# Residue replacements in a minibinder against an adenine-specific DNA-methyltransferase

The target is an adenine-specific DNA-methyltransferase from Fibrobacteraceae.

Target sequence: MKIFISGSKSISKLPELAKIFIDQFIENNDEILIGDCYGVDAVVQKHLESKSFSNITVYCSGVNPRNNFTSSAKIHSCAEAAKGLTGRAFHYVKDVQMAKDCDQALMIWDGKSKGTAENLKRIKEMGKPFVLIRG

Starting binder sequence: DKQEEALIITLKTLERGFLKSGAKSSKEYKKQLQREGFLLESWNKTEKQKKKFEKEFEKIFKKAEKELKKLQ

This is the structural model for those sequences.
Amino acid sequence: MKIFISGSKSISKLPELAKIFIDQFIENNDEILIGDCYGVDAVVQKHLESKSFSNITVYCSGVNPRNNFTSSAKIHSCAEAAKGLTGRAFHYVKDVQMAKDCDQALMIWDGKSKGTAENLKRIKEMGKPFVLIRG
Amino acid sequence: DKQEEALIITLKTLERGFLKSGAKSSKEYKKQLQREGFLLESWNKTEKQKKKFEKEFEKIFKKAEKELKKLQ
Repeated sequence: MKIFISGSKSISKLPELAKIFIDQFIENNDEILIGDCYGVDAVVQKHLESKSFSNITVYCSGVNPRNNFTSSAKIHSCAEAAKGLTGRAFHYVKDVQMAKDCDQALMIWDGKSKGTAENLKRIKEMGKPFVLIRG
Repeated sequence: DKQEEALIITLKTLERGFLKSGAKSSKEYKKQLQREGFLLESWNKTEKQKKKFEKEFEKIFKKAEKELKKLQ
């Protein structure tokens, strides 16, 4: 399955329950769809790399990811779709694409961040299953 | 089928989490999950689907609680 993992920039350490879910996805050889930001995006990428897991696609709205801590992830650039956009609208392009591409989502949310709240809204509107963990 | 696969994986993951958590009962583990802000939502379009999900969810915790009692 394709798993969209998203979360707050403020979270620098994975909750234990989040690690248990991610390790189950690794065991299943699910494809992990993950963004290029710091916070959850970065710590998830580092966790996957520490497990030598390679079934990863890093999404970015630009030509190249802002951050990529993996040695072998595929890169999905949404640069053409993001052309001419700025600010939040630019960065949301990759989020919309991940939500469209996934079968399930895992959200690791501080309860405040708007980016994660928007991703949760997108997943609910698409009728896709998800897990939410407060971090 | 992707939704059912996601449900099965999620339930197996929660069972594993309960067995590793140090919680002594499924009730205690559910309370711990609530404190951590855990929300599981599988897409339940009908009342029948919702009841099926709740039934399978309860089965997993009862199974895990039974296994935990064997270790005591």

All structures and effects described here are model predictions, and none has been checked by experiment.

## T13->L/L33->W/F38->E

T13->L/L33->W/F38->E is predicted to be strongly deleterious. In the starting binder, T13 on the first helix lies against target I20, F21 and Q24, L33 on the second helix meets target L17, and loop residue F38 covers target L17, F21 and V131. The variant cannot be placed reliably on the target. A carboxylate on this nonpolar patch is a plausible cause, although the larger side chains at 13 and 33 may also interfere. The starting design remains the parent sequence.

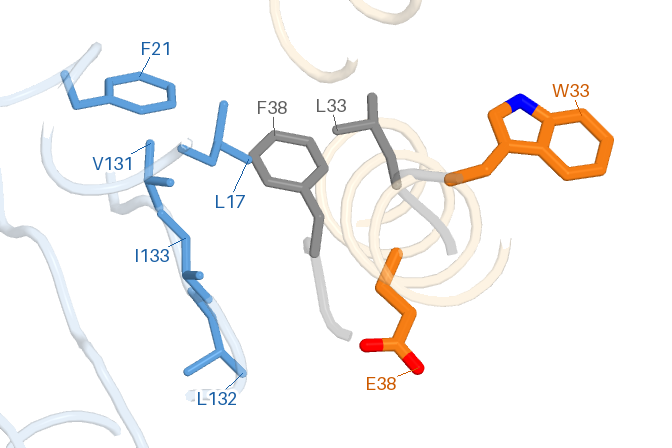
F38->E and L33->W are overlaid on the parent pose near target L17, F21 and V131, with old side chains gray, new ones orange and target residues blue. In every panel, a dashed line is a polar contact in that particular model; only those that persist from model to model count as bonds in the text.

## L39->Q/S42->G

L39->Q/S42->G ranks better and becomes the parent sequence. On the binder strand, Q39 keeps the backbone hydrogen bond and packing that leucine makes with target L132, while loop position 42 still only grazes target P129. Elsewhere, binder I9, L14 and F38 gain contacts with target Q24, L17 and I133, respectively, and binder K2 and Q3 lose their links to target D103 and G127. A flexible glycine may let the binder settle differently, but neither replacement is tested alone.

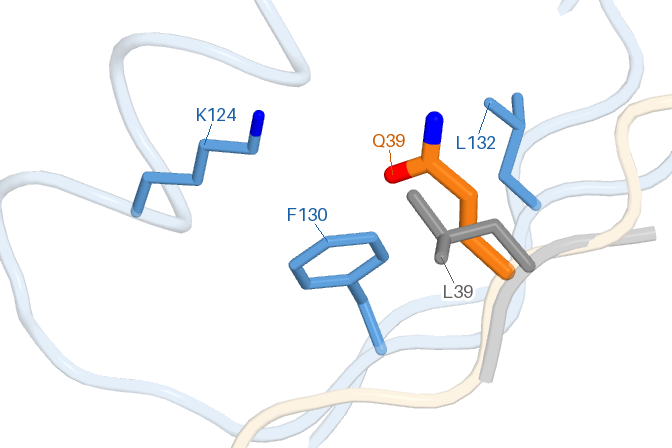
L39->Q is shown with target K124, F130 and L132.

## I9->Y/L14->Y/L33->F

Predicted binding is greatly reduced by I9->Y/L14->Y/L33->F. In the parent sequence, I9 rests against target Q24, L14 contacts target L17 and F21, and L33 is marginally in contact with target L17. No dependable complex emerges with aromatic rings at these positions. Crowding is a possible explanation, particularly where the longer, hydroxyl-bearing Y14 faces the nonpolar patch.

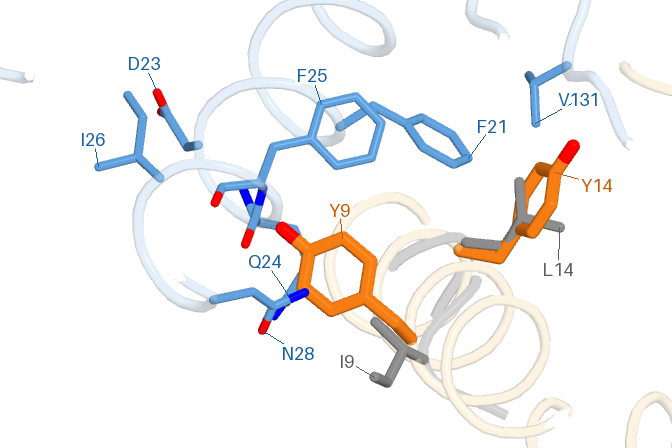
I9->Y and L14->Y are superimposed on the parent pose beside target F21, Q24, F25 and N28.

## T13->S/E36->A

T13->S/E36->A is computed to be unfavorable. Binder S13 retains target F21 and Q24 but loses I20, consistent with removal of the threonine methyl group. Binder A36 forms a backbone hydrogen bond with target R134, which E36 only brushes. Binder K2 recovers its salt bridge to target D103, but the packing recently gained by binder I9, L14 and F38 disappears. The lost packing may outweigh the added polar bonds.

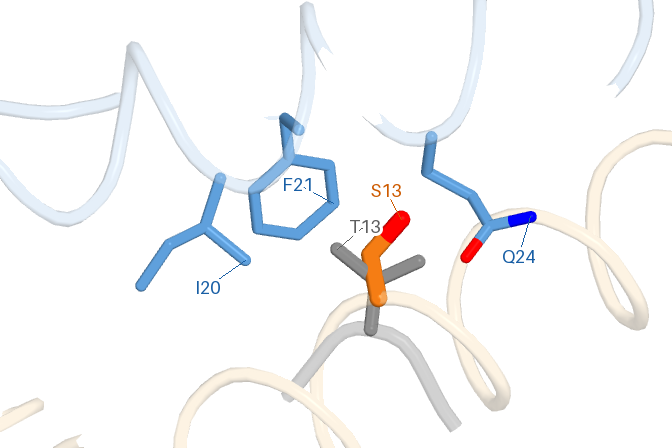
T13->S is shown against target I20, F21 and Q24.

## T10->L/K20->W/W43->I

The T10->L/K20->W/W43->I variant ranks far worse, with no reliable binding mode. In the parent sequence, T10 contacts target F21, K20 skims target E16 and I20, and W43 lies across target P129, F130 and V131. Isoleucine lacks the broad, flat face that tryptophan offers this segment. That loss could explain the result, as could the added bulk at binder positions 10 and 20.

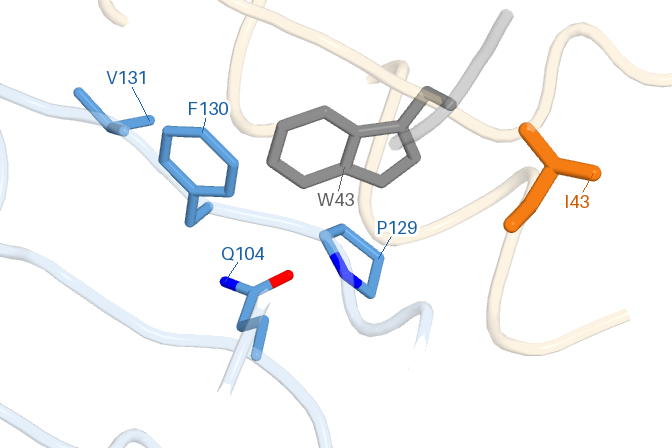
W43->I is overlaid on the parent pose with target Q104, P129, F130 and V131.

## G17->P/G42->D

G17->P/G42->D is predicted to impair binding severely. Both glycines make only light contact, binder G17 with target L17 and I20 and binder G42 with target P129, so their contacts do little to explain why the complex becomes uncertain. A backbone effect is plausible: proline lacks the amide hydrogen needed within a helix, and aspartate allows fewer loop conformations than glycine.

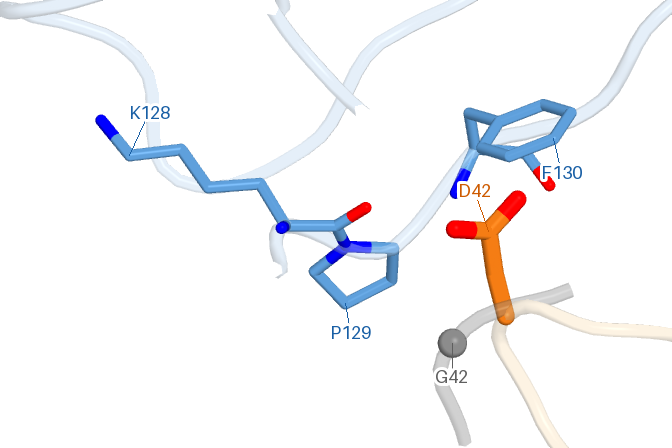
G42->D is placed on the parent pose near target K128, P129 and F130.

## K20->E/E41->F

K20->E/E41->F ranks worse than the parent sequence. Binder E20 stays at the fringe of target I20 but no longer reaches target E16, whose charge it now shares. Binder F41 keeps the backbone hydrogen bond and packing with target F130, so the ring adds no new partner. Binder I9, L14 and F38 lose contact with target Q24, L17 and I133, and a restored salt bridge from binder K2 to target D103 apparently does not compensate.

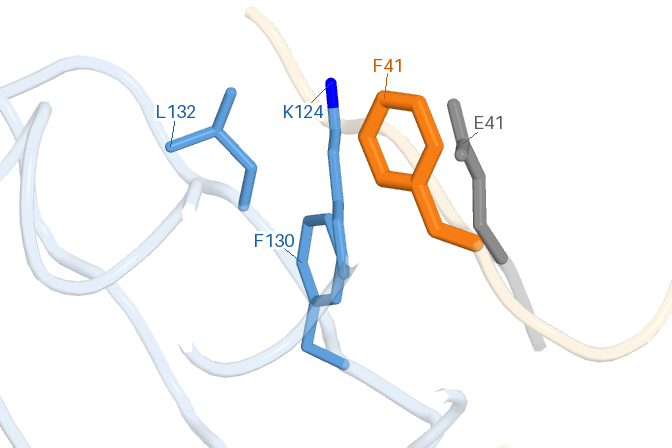
E41->F is shown with target K124, F130 and L132.

## R16->M/E41->K

With R16->M/E41->K, predicted binding is reduced. Binder R16 donates a hydrogen bond to target Q24 and forms a salt bridge with target E27, whereas methionine offers only nonpolar contact with target I20. Binder L14 also loses target L17. Binder K41 preserves the pairing with target F130 but brings a positive charge near target K124. Either the lost arginine interactions or the charge reversal could be responsible.

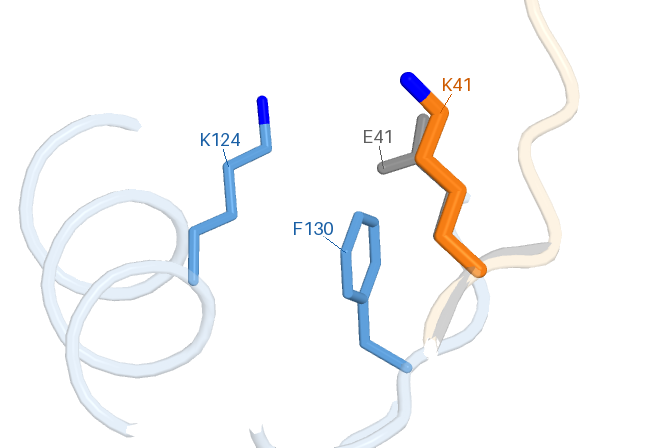
E41->K is shown beside target K124 and F130.

## G17->V/W43->K

G17->V/W43->K is computed to be highly unfavorable, and its bound position is unresolved. Valine adds a branched side chain where binder G17 passes close to target L17 and I20, and there may be too little room for it. Lysine substitutes a flexible, charged chain for the ring covering target P129, F130 and V131, probably a poor match for these nonpolar residues.

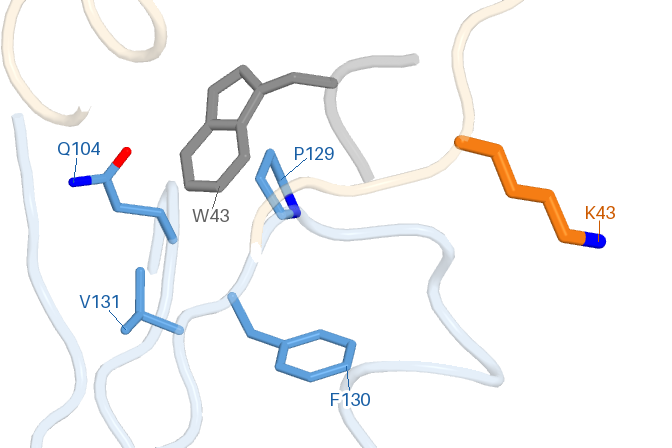
W43->K is superimposed on the parent pose near target Q104, P129, F130 and V131.

## Q3->L/W43->F

Q3->L/W43->F is predicted to be beneficial, and both replacements enter the parent sequence. Binder L3 sits against target P129, which glutamine scarcely reaches. Binder F43 retains target P129, F130 and V131 and adds Q104, while binder A6 gains contact with target M1. The smaller aromatic ring appears sufficient here, and leucine suits the nonpolar proline ring, though the gain cannot be assigned to either alone.

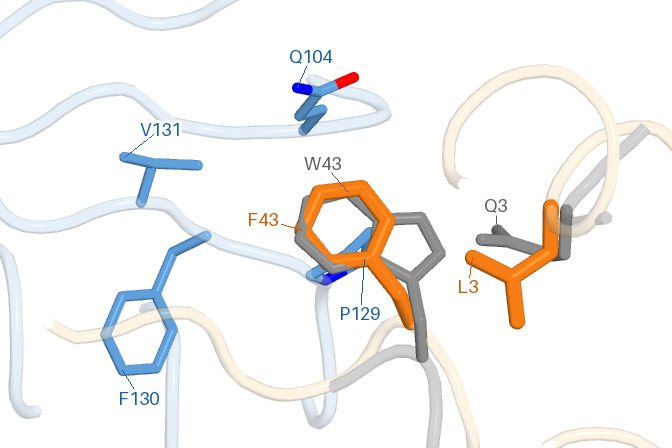
W43->F and Q3->L are shown with target Q104, P129, F130 and V131.

## G42->N/F43->D

Predicted binding falls sharply with G42->N/F43->D. Binder N42 engages target P129 more fully than glycine does, but D43 makes no persistent contact, giving up target Q104, P129, F130 and V131. Binder K45 also loses a hydrogen bond to the backbone of target G127. New contacts from binder K2 and A6 seem unable to make up for the missing ring.

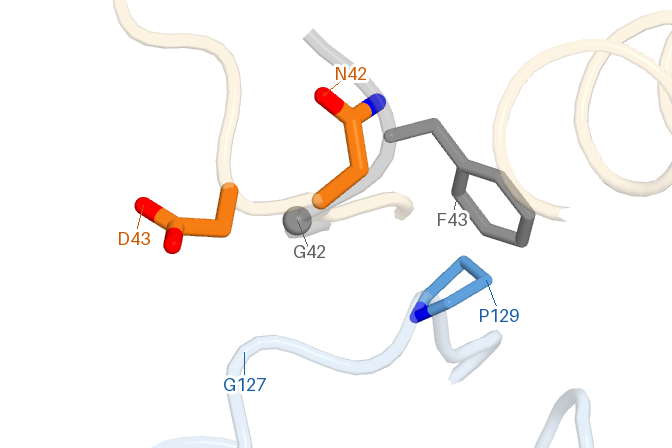
F43->D and G42->N are shown near target G127 and P129, with the parent binder overlaid on the variant pose.

## L3->A/F38->Y/E41->Y

L3->A/F38->Y/E41->Y ranks much worse. Shortening binder L3 removes its contact with target P129. Binder Y38 keeps target L17, V131 and I133 and adds F21, and binder Y41 adds target K124 while staying paired with target F130. The contacts therefore do not readily explain so large a decline. The loss at position 3 may matter, as may the cost of burying a tyrosine hydroxyl at 38.

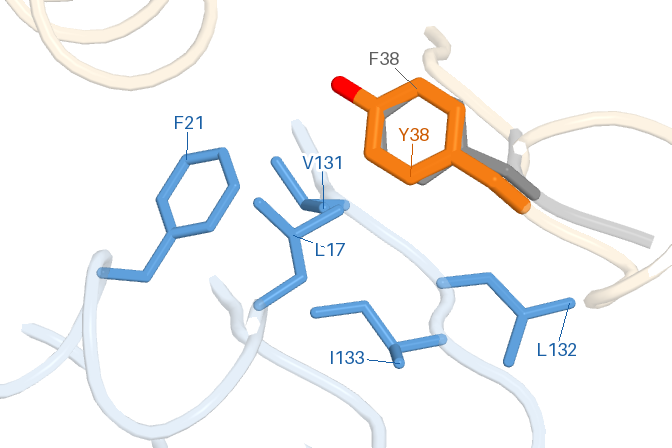
F38->Y is shown among target L17, F21, V131 and I133.

## E36->R/F43->L

E36->R/F43->L is predicted to be markedly deleterious and yields no trustworthy complex. Binder E36 is only loosely in contact with target R134, but an arginine there could be repelled by it. Leucine keeps position 43 hydrophobic while removing the flat ring that faces target Q104 and P129 through V131. Hydrophobicity alone may be insufficient, although the accompanying charge reversal leaves this open.

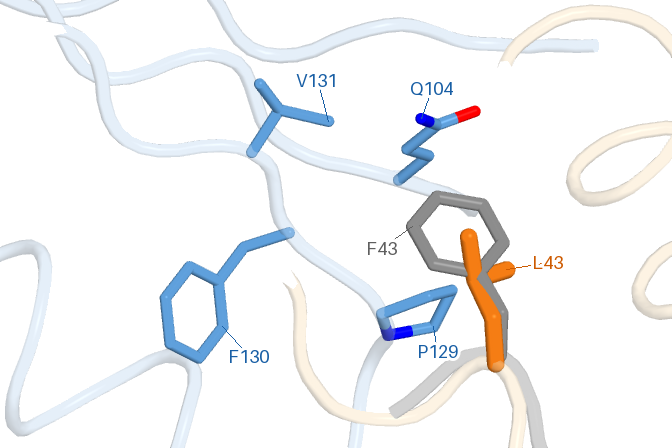
F43->L is shown with target Q104, P129, F130 and V131.

## A6->L/I9->S

A6->L/I9->S is predicted to improve binding and is carried forward. Binder A6 contacts only target M1, whereas the longer leucine also reaches target D103 and Q104. At binder position 9, serine exchanges packing against target Q24 for a hydrogen bond to target N28. Binder K2, E5 and F38 gain contacts with target D103, M1 and F21, respectively. The two replacements, about a helical turn apart, may together seat the helix more closely.

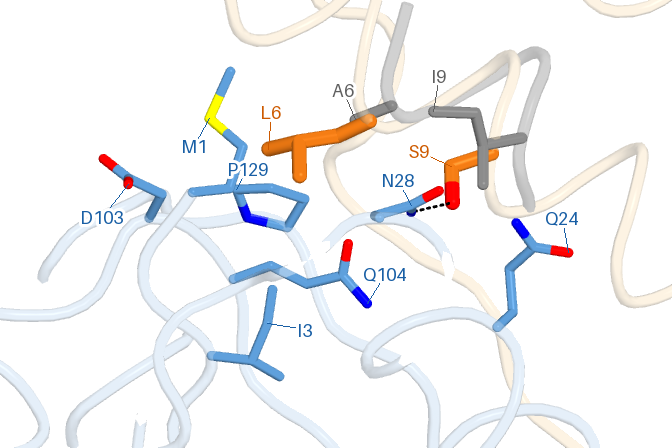
A6->L and I9->S are shown with target M1, Q24, N28, D103 and Q104.

## T10->V/E36->A/F53->V

T10->V/E36->A/F53->V is computed to be favorable and gives the new parent sequence. Binder V10 keeps the contact with target F21, with a methyl in place of the threonine hydroxyl, which plausibly suits an aromatic neighbor without adding bulk. Binder A36 again forms the backbone hydrogen bond with target R134. Binder L33 gains target L17, while binder F38 and K45 lose target I133 and G127.

Position 53, on the third binder helix, has no stable target contact before or after, so contacts do not reveal its role. Because E36->A also occurs in an unfavorable variant, with T13->S, its own contribution is uncertain.

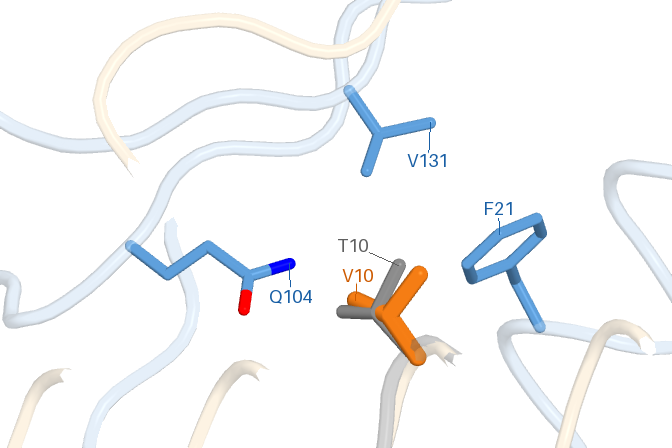
T10->V is shown beside target F21, Q104 and V131.

## E5->V/E41->M

E5->V/E41->M ranks far worse and is not retained. In the parent sequence, E5 lies against target M1 and E41 pairs with target F130, but the variant has no well-defined bound arrangement. Both replacements remove a negative charge. Glutamate at 41 may complement nearby target K124, although no salt bridge between them is modelled.

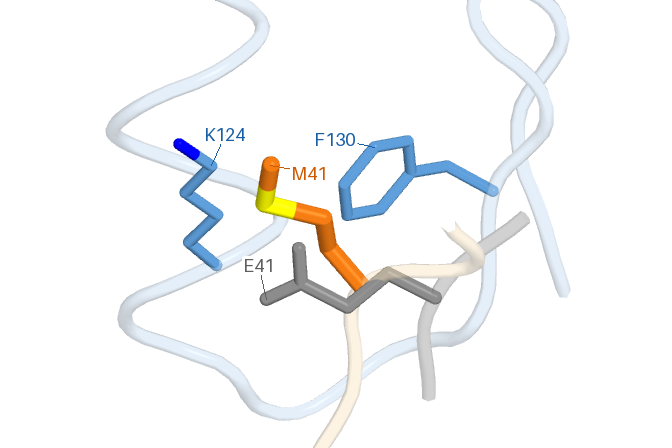
E41->M is shown with target K124 and F130.

## Final design

The best design is the T10->V/E36->A/F53->V variant, which differs from the start by Q3->L/A6->L/I9->S/T10->V/E36->A/L39->Q/S42->G/W43->F/F53->V. It ranks far better than the starting binder, and its interface is predicted with confidence.

Final binder sequence: DKLEELLISVLKTLERGFLKSGAKSSKEYKKQLQRAGFQLEGFNKTEKQKKKVEKEFEKIFKKAEKELKKLQ

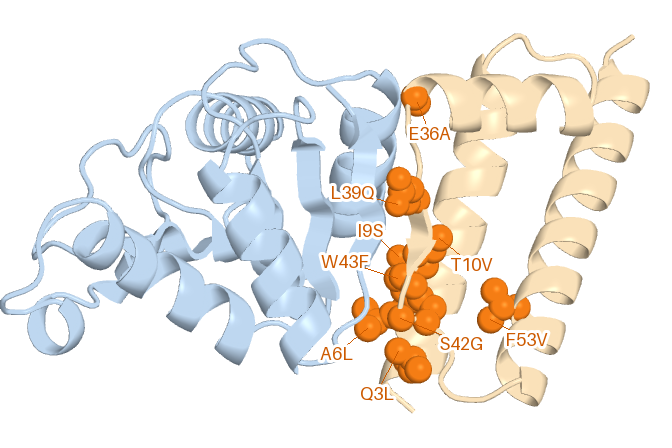
The final complex is shown with the target pale blue, the binder pale orange and side chains that differ from the start as orange spheres.

## What the predictions favor

The predictions favor a binder that covers the nonpolar patch of target L17, I20, F21 and V131 with closely fitting side chains, here V10, T13, L14, L33 and F38. Next to this patch, binder A36, Q39 and E41 pair through their backbones with target R134, L132 and F130. An aromatic ring at binder position 43 appears to be needed over target P129 through V131, with phenylalanine also reaching target Q104.

Along the first binder helix, the preferred design places leucines at 3 and 6 against target P129 and the surface formed by target M1, D103 and Q104. Polar partners line the edge: binder K2 for target D103, a small hydrogen-bonding S9 for target N28, and R16 for target Q24 and E27.

Since every variant combines replacements, preferences at single positions are inferences. With that limit, the predictions argue against nonaromatic residues at binder position 43, a charge or hydroxyl at 38, larger side chains at 10, 13, 14 and 33, and trimming T13 to serine. They also favor keeping binder R16, G17 and G42. Every variant that replaces binder E41 ranks worse, even when its backbone pairing survives, so glutamate is the favored choice there.